Scientist: The target is a bacterial cupin domain-containing protein: MKTAAAQMNVSAAHACHGGTGSLVCREVHGDYTRPEAGIKFVHDDVLPPGASIGEHRHDGDEEFYYILEGSGEMTLDDETVAVQAGDFCFTRSGHRHSLRNTGTLPLRLLVVCAKN

The starting antibody Fv is: VH: QVQLQQSDAELVKPGASVKISCKASGYTFRVFEIHWVKQKPEQGLEWIGYIDLDEGQIKYNEKFKGKATLTADKSSSTAYMQLNSLTSEDSAVYFCKMSAISYWGQGTTLTVSS VL: DIVMTQSQKFMSTSLGNRVSVTCKASQNVVAFIAWFQQKPGQSPKTLIYSTSFRFSGVPDRFTGSGSGTDFTLTINNVQSEDLAEYFCQQYLDPPLTFGGGTKLEIK

Folding the sequences together gives this model.
Amino acid sequence: MKTAAAQMNVSAAHACHGGTGSLVCREVHGDYTRPEAGIKFVHDDVLPPGASIGEHRHDGDEEFYYILEGSGEMTLDDETVAVQAGDFCFTRSGHRHSLRNTGTLPLRLLVVCAKN
Amino acid sequence: QVQLQQSDAELVKPGASVKISCKASGYTFRVFEIHWVKQKPEQGLEWIGYIDLDEGQIKYNEKFKGKATLTADKSSSTAYMQLNSLTSEDSAVYFCKMSAISYWGQGTTLTVSS
Amino acid sequence: DIVMTQSQKFMSTSLGNRVSVTCKASQNVVAFIAWFQQKPGQSPKTLIYSTSFRFSGVPDRFTGSGSGTDFTLTINNVQSEDLAEYFCQQYLDPPLTFGGGTKLEIK
């Protein structure tokens, strides 16, 4: 099944997980009618300079960020690491992560969340 | 197909309160913020605030703090805006929106008259 | 607060023409600008988000452009159904703010 990009729902999320500023979220996939499915959602997100997704913990699911454009800074539990386009960051259930756009250009990422 | 169905027009007296509803369908209600906007003739559009159902955050335009109260009922996919201590300056059309940039409700006209 | 200014309150054009509606932000809004169309007696409809992306169902004769503080909605091949008021909005930071609107008339 194909969903065209022009048909995807788009939102602006503000202070995501207690973060700073806003982001634009394109809903690539949301499977809220298939509770047996492993993939909960897929988002194509854009953070402007200085915006962030605040630190949060996963419970019963796991999530990755795949950086498509730009650069920034992530927390992964107790570690802070730089990220750039092409980087992959995986957070398993029971662990925490955050993302901040520390660059001067938009930070774009693919977010995939799956049940475990 | 996304749809935001708002409650009917209201005619109320100064000093009263009103609660406007916004029933959402065609998308997953908790994923997108519900925003509220005021429109007066010839005065344009004013953002009132939003309610984020997934994380529970509520943000108000300072101009509307104390005037507006945003709530929601996830089980019925319905957002609400209560307006208190109504005056003639509150007469307007009020819209709910799926996020800041997506679908708009049909509007609810509020008339405050003695 | 970020002030959004639409300097032209009214614009007139003829069918088939190209028209550009402008919007200026009082500070850098990156690309977080949207355009809405409101026809007489109707609620607004979203045309453009993130400066240049068309919302679902919007004809490709509507295009958006700009960056930073200066943004433009361009309507190519104006049709009779384009009679409306057009608003820009920034959604970078609360309070979210709208331009004053531009009413498009068709001769």
């Amino acid at each position: 099944m194909k969903t065209a990009a022009a048909q995807m729902n788009v939102s602006a999320a503000h202070a995501c997980h207690g973060g700073t500023g806003s982001l634009v979220c394109r809903e690539v996939h949301g499977d809220y009618t298939r509770p047996e499915a492993g993939i909960k959602f897929v988002h194509d997100d854009v953070l402007p300079p200085g915006a962030s997704i605040g630190e949060h913990r996963h419970d019963g699911d796991e999530e990755f960020y795949y950086i498509l454009e730009g650069s920034g800074e992530m927390t992964l539990d107790d570690e802070t690491v730089a990220v750039q386009a092409g980087d992959f960051c995986f957070t398993r259930s029971g662990h925490r992560h955050s993302l901040r756009n520390t660059g001067t250009l938009p930070l774009r990422l693919l977010v995939v969340c799956a049940k475990n | 197909q996304v749809q935001l169905q708002q409650s009917d027009a209201e005619l109320v007296k100064p000093g009263a309160s009103v609660k406007i509803s916004c029933k959402a369908s065609g998308y997953t209600f908790r994923v997108f913020e519900i925003h509220w906007v005021k429109q007066k003739p010839e005065q344009g559009l004013e953002w009132i605030g939003y309610i984020d159902l997934d994380e529970g955050q509520i943000k108000y335009n300072e101009k509307f703090k104390g005037k507006a109260t945003l709530t929601a009922d996830k089980s019925s996919s319905t957002a609400y805006m209560q307006l208190n201590s109504l005056t003639s300056e509150d007469s307007a059309v009020y819209f709910c929106k799926m996020s800041a940039i997506s679908y708009w409700g049909q509007g609810t006209t509020l008339t405050v008259s003695s | 607060d970020i002030v959004m200014t639409q300097s032209q309150k009214f614009m007139s054009t003829s069918l088939g023409n190209r028209v550009s509606v402008t919007c200026k932000a009082s500070q850098n809004v990156v690309a977080f600008i949207a355009w809405f169309q409101q026809k007489p007696g109707q609620s607004p409809k979203t045309l453009i988000y993130s400066t240049s992306f068309r919302f679902s169902g919007v004809p490709d004769r509507f295009t958006g452009s700009g960056s930073g503080t200066d943004f433009t909605l361009t309507i190519n091949n104006v049709q009779s159904e384009d009679l409306a008021e057009y608003f820009c909005q920034q959604y970078l930071d609360p309070p979210l703010t709208f331009g004053g609107g531009t009413k498009l008339e068709i001769k």

All structures and effects on binding here come from a model, with nothing measured in an assay.

Numbering each chain sequentially, the first trial is heavy F to H at position 32, in CDR-H1, where phenylalanine rests against target S11 and E27. What happens?

Colleague: It is predicted to weaken binding. Histidine only grazes S11 and loses E27, and heavy M98 leaves target N9. The smaller, more polar ring probably fills the space less well.

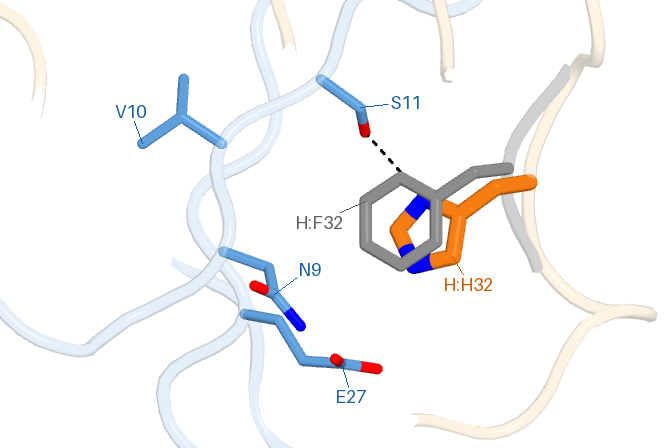
Heavy F32H near target N9, V10, S11 and E27, with the old side chain gray, the new one orange and target residues blue. These views use one predicted model apiece and draw its polar contacts as dashes; only those that persist from model to model count as bonds in the text.

Scientist: What about heavy V to K at position 31 with A to M at 100? The valine touches target Y32, and the CDR-H3 alanine brushes A12 and H14.

Colleague: Computed binding is about level, so the starting design stays. Methionine lies along target A12, A13, H14 and S22, with a backbone hydrogen bond to A12, while lysine shifts to A13. Rearranged hydrogen bonds at H14 and a lost E27 contact may offset the gains.

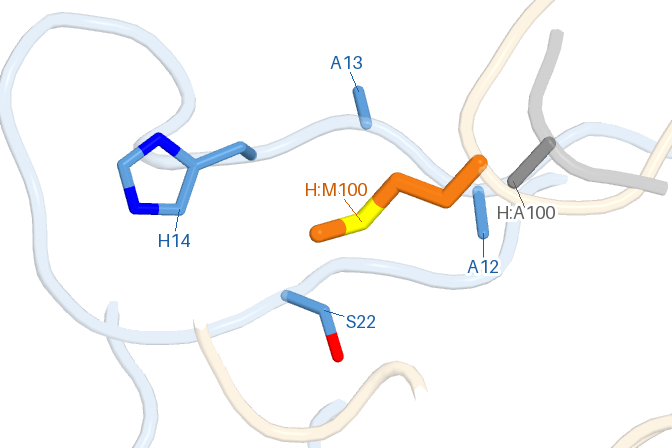
Heavy A100M with target A12, A13, H14 and S22.

Scientist: Next come heavy S to Y at position 99 and light F to I at 32, S to N at 56 and Y to F at 91. Heavy S99 meets target S11. Light F32 covers S22, L23, V24 and P48, light S56 skims A6 and Q7, and light Y91 contacts A12, V24 and S22.

Colleague: The variant scores far below the start, with no reliable binding pose. Losing the broad ring at light 32 could matter, but the mutations can't be separated.

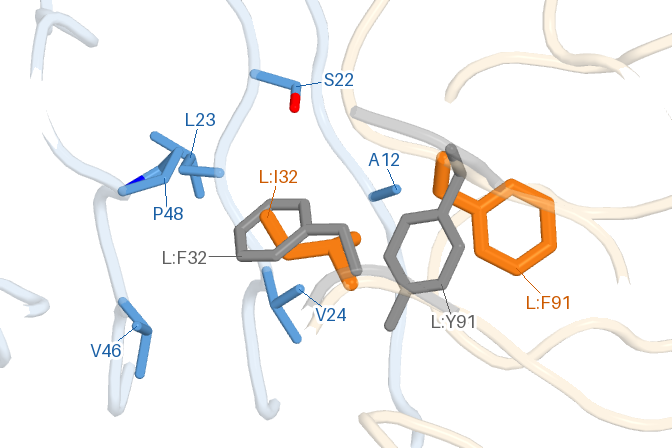
Light F32I and Y91F, laid onto the earlier pose, with target A12, S22, L23, V24, V46 and P48.

Scientist: And heavy E to P at position 33 alone? This CDR-H1 glutamate touches target A13 and hydrogen-bonds to H14's backbone and side chain.

Colleague: Computed binding goes down sharply, and the model cannot place the antibody with confidence. Proline's side chain can't make those bonds, and its rigidity may distort the loop.

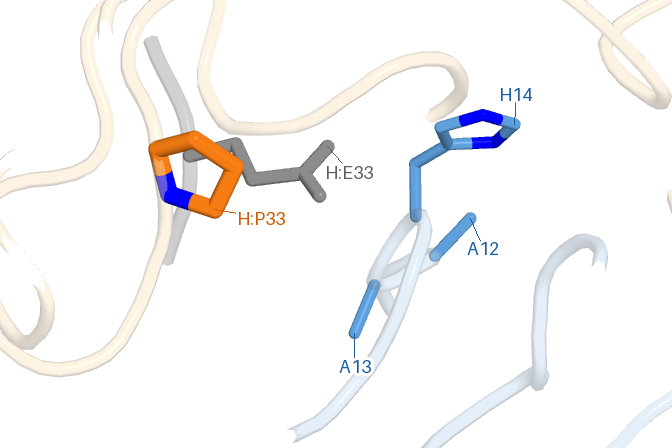
Heavy E33P beside target A12, A13 and H14.

Scientist: Take heavy Y to F at position 27 and Y to W at 50, plus light V to L at 30 and P to W at 94. Heavy Y27 grazes target N9, and heavy Y50 hydrogen-bonds to H14's backbone. Light V30 touches P48 and P49, and light P94 touches H14.

Colleague: That is predicted to bind far worse. Both tryptophans reach target H14, but the bond from heavy 50 disappears. Leucine keeps only P49, heavy F27 has no steady contact, and heavy F32 loses S11 and E27. Bulky rings around H14 may shift the fit.

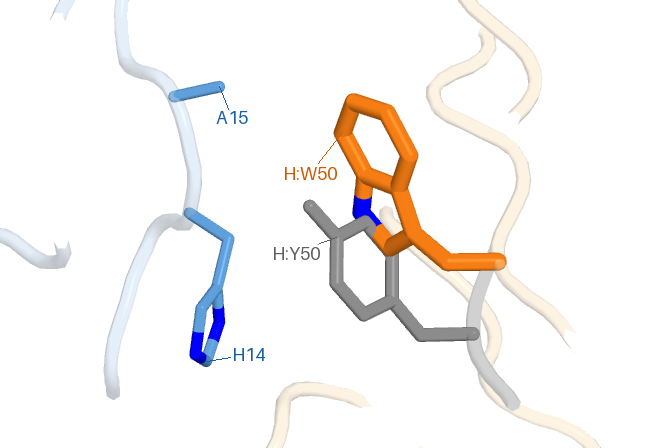
Heavy Y50W next to target H14 and A15.

Scientist: How about light V to W at position 30 with I to L at 33, in CDR-L1? The valine sits on target P48 and P49, while the isoleucine has no lasting target contact.

Colleague: The pair comes out behind in the prediction. Tryptophan keeps P49 and reaches T104 and L105 but gives up P48, and leucine stays off the target. As with the previous trial's leucine at light 30, something larger than valine may fit poorly there.

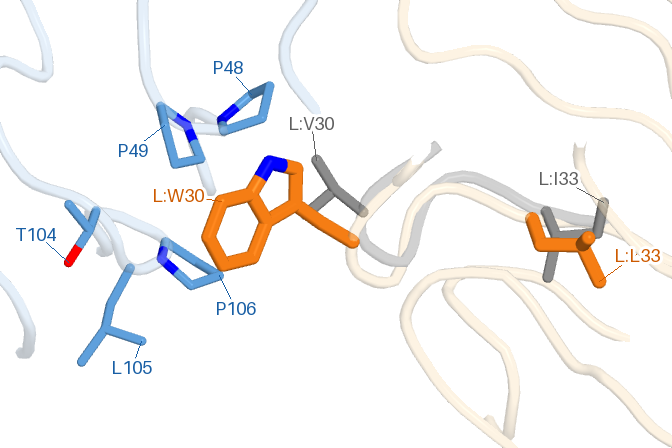
Light V30W and I33L with target P48, P49, T104, L105 and P106.

Scientist: Now heavy F to Y at position 32, S to E at 99 and S to I at 102, with light F to W at 32. These heavy residues meet the target around V10, S11 and E27, with S102 hydrogen-bonding to V10's backbone. Light F32 covers the patch around V24 and P48.

Colleague: It scores far below the start, and no dependable pose emerges. Every replacement is larger, so crowding is plausible, though no single mutation can be blamed.

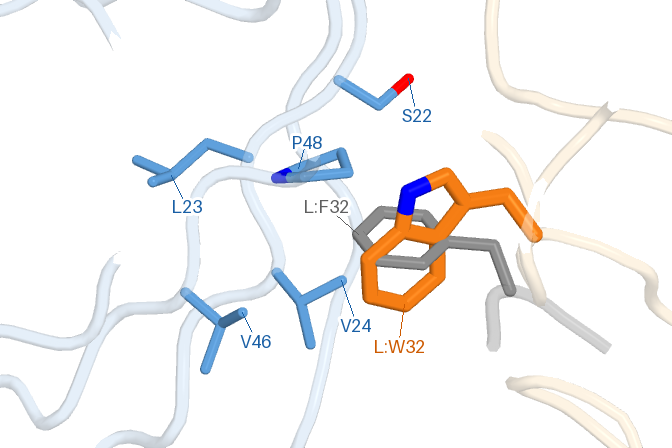
Light F32W with target S22, L23, V24, V46 and P48.

Scientist: What of heavy E to T at position 55 and S to W at 99, with light Y to W at 49 and L to V at 92? Heavy E55 hydrogen-bonds to target H17, and heavy S99 touches S11. Light Y49 meets V10 and R26, and light L92 meets S22 and P48.

Colleague: Predicted binding is roughly unchanged, so none is kept, but the antibody docks differently. Heavy W99 lies on target A13, H14 and C16, and light W49 on A12, H14 and S22. Light V92 bonds to T20, while heavy T55 only skims H17 and R57. That says little about their fit in the original pose.

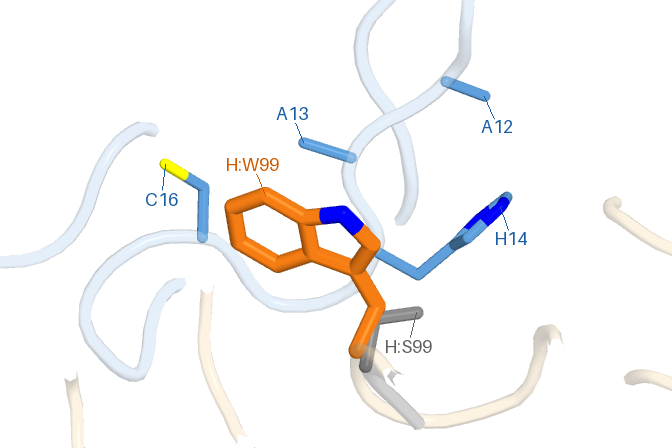
Heavy S99W with target A12, A13, H14 and C16, the old binder laid onto the new pose.

Scientist: Consider heavy S to D at position 99 and A to M at 100, with light F to S at 53 and P to L at 94. Heavy S99 touches target S11, and heavy A100 brushes A12 and H14. Light F53 has no steady contact, and light P94 meets H14.

Colleague: This is predicted to strengthen binding, and all four mutations enter the best design so far. Aspartate hydrogen-bonds to target A12's backbone, and methionine again bonds to A12 and spans A12 to H14 and S22. Leucine keeps H14, and serine stays clear. A closer grip on that strand may explain it, although methionine brought no net gain alongside heavy K31.

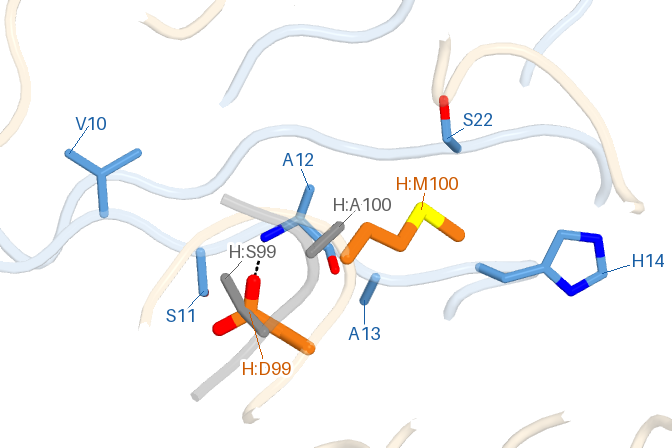
Heavy A100M and S99D with target V10 through H14 and S22.

Scientist: On that design, what about light S to R at position 56 and Y to F at 91? The CDR-L2 serine skims target A6 and Q7. The CDR-L3 tyrosine rests on A12 and V24, its backbone bonding to S22.

Colleague: Computed binding goes up, and both carry forward. The longer arginine lies against target Q7 and hydrogen-bonds to N9. Phenylalanine keeps tyrosine's contacts, so the hydroxyl looks dispensable. Light F32 also gains V46 and P106, and light V30 gains P106. Either mutation could be responsible.

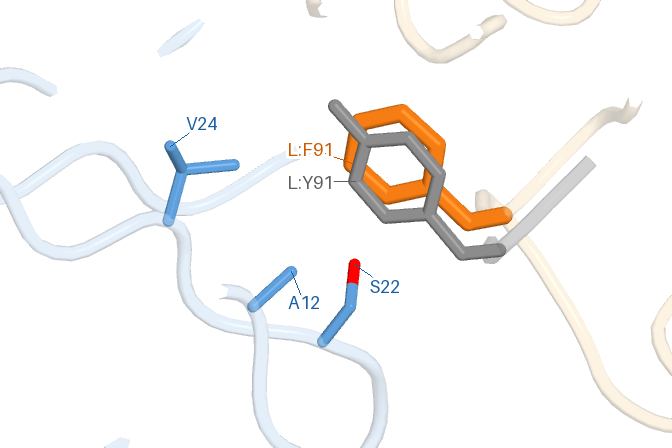
Light Y91F with target A12, S22 and V24.

Scientist: Next are heavy E to H at position 33 and D to S at 99, with light F to L at 32 and Y to S at 49. Heavy E33 and D99 hydrogen-bond to the backbone of target H14 and A12, respectively. Light F32 covers V24, V46, P48 and P106, and light Y49, in the framework, covers V10 and V24.

Colleague: It scores below the best design so far. Histidine loses the H14 bond, though heavy S99 keeps the A12 bond. Leucine holds only P48, and light S49 hardly reaches V10. Removing both aromatic rings probably uncovers the hydrophobic surface around V24.

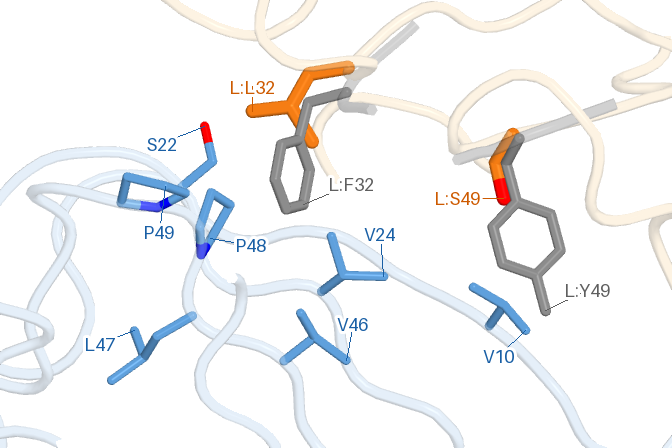
Light F32L and Y49S with target V10, S22, V24 and V46 through P49.

Scientist: And light F to R at position 91 alone, where the ring sits on target A12 and V24?

Colleague: That is predicted to weaken binding greatly, leaving no trustworthy pose. Tyrosine and phenylalanine both fit here, so a charge against these nonpolar residues is the likely problem.

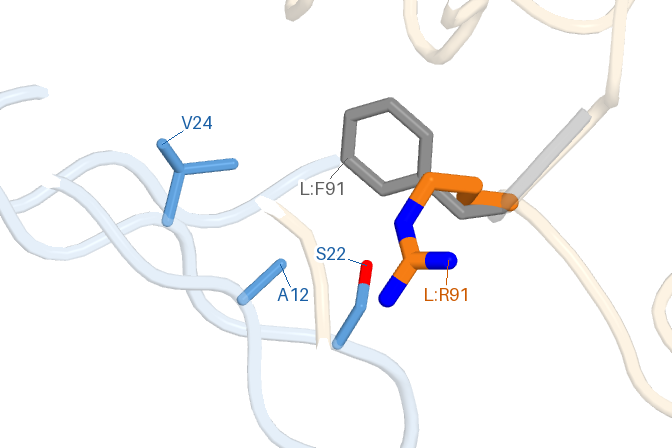
Light F91R, laid onto the earlier pose, with target A12, S22 and V24.

Scientist: What about light L to S at position 94, where leucine leans on target H14?

Colleague: Computed binding holds about steady, and leucine stays. Serine scarcely reaches H14, but heavy E33 regains a hydrogen bond to that side chain. Either this compensates or leucine's contact matters little.

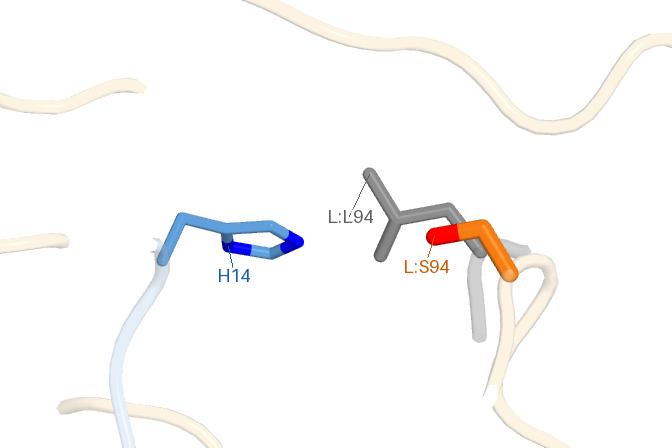
Light L94S beside target H14.

Scientist: Then heavy E to Q at position 33? Glutamate touches target A13 and H14 and bonds to H14's backbone.

Colleague: Glutamine comes out ahead in the prediction and is kept. It preserves those contacts, and heavy E55 gains a bond to target H17's backbone. A neutral amide of similar reach may be easier to bury than a charge, though the contacts alone don't settle why.

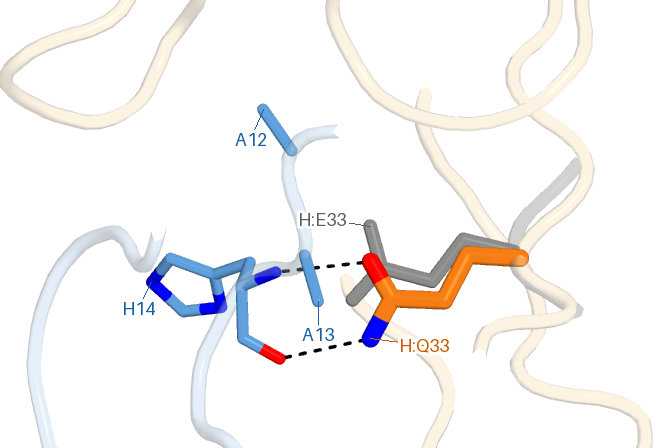
Heavy E33Q with target A12, A13 and H14.

Scientist: And heavy D to S at position 99 alone? Aspartate touches target S11 and A12 and bonds to A12's backbone.

Colleague: It scores about the same, so aspartate remains. Serine makes the same contacts, suggesting the charge is unnecessary.

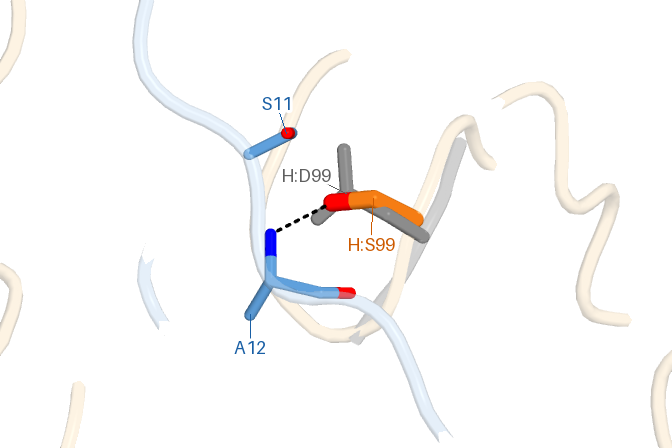
Heavy D99S with target S11 and A12.

Scientist: Which design is best overall?

Colleague: The one with heavy Q33, D99 and M100 and light S53, R56, F91 and L94. It is predicted to bind far better than the start, with a confidently modelled interface: VH: QVQLQQSDAELVKPGASVKISCKASGYTFRVFQIHWVKQKPEQGLEWIGYIDLDEGQIKYNEKFKGKATLTADKSSSTAYMQLNSLTSEDSAVYFCKMDMISYWGQGTTLTVSS VL: DIVMTQSQKFMSTSLGNRVSVTCKASQNVVAFIAWFQQKPGQSPKTLIYSTSSRFRGVPDRFTGSGSGTDFTLTINNVQSEDLAEYFCQQFLDLPLTFGGGTKLEIK

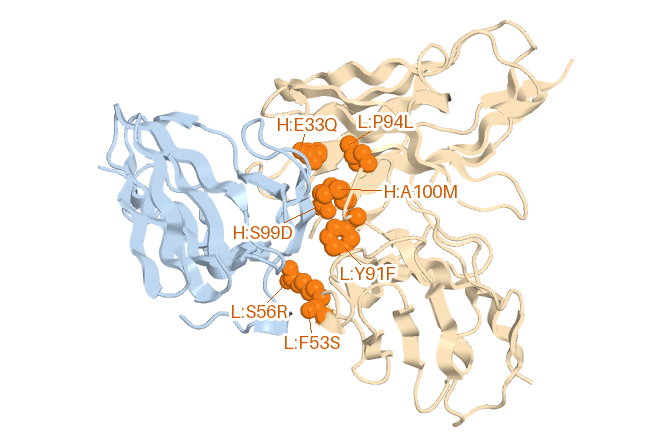
The final complex, target pale blue and binder pale orange, with side chains that differ from the start as orange spheres.

Scientist: So what does this target want from a binder?

Colleague: The predictions favor gripping target S11 through H14 with hydrogen bonds and close packing. That means glutamine at heavy 33, a small polar residue at heavy 99 and tyrosine at heavy 50, with phenylalanine kept at heavy 32. They also favor aromatic rings at light 32, 49 and 91 over the nonpolar surface around target V24, and compact valine at light 30. Methionine at heavy 100 and arginine at light 56 add contacts, though neither is tested alone, and light 94 tolerates serine. The clearest things to avoid are proline at heavy 33, arginine at light 91 and histidine at heavy 32, and probably also extra bulk at light 30 or stripping the light chain's rings.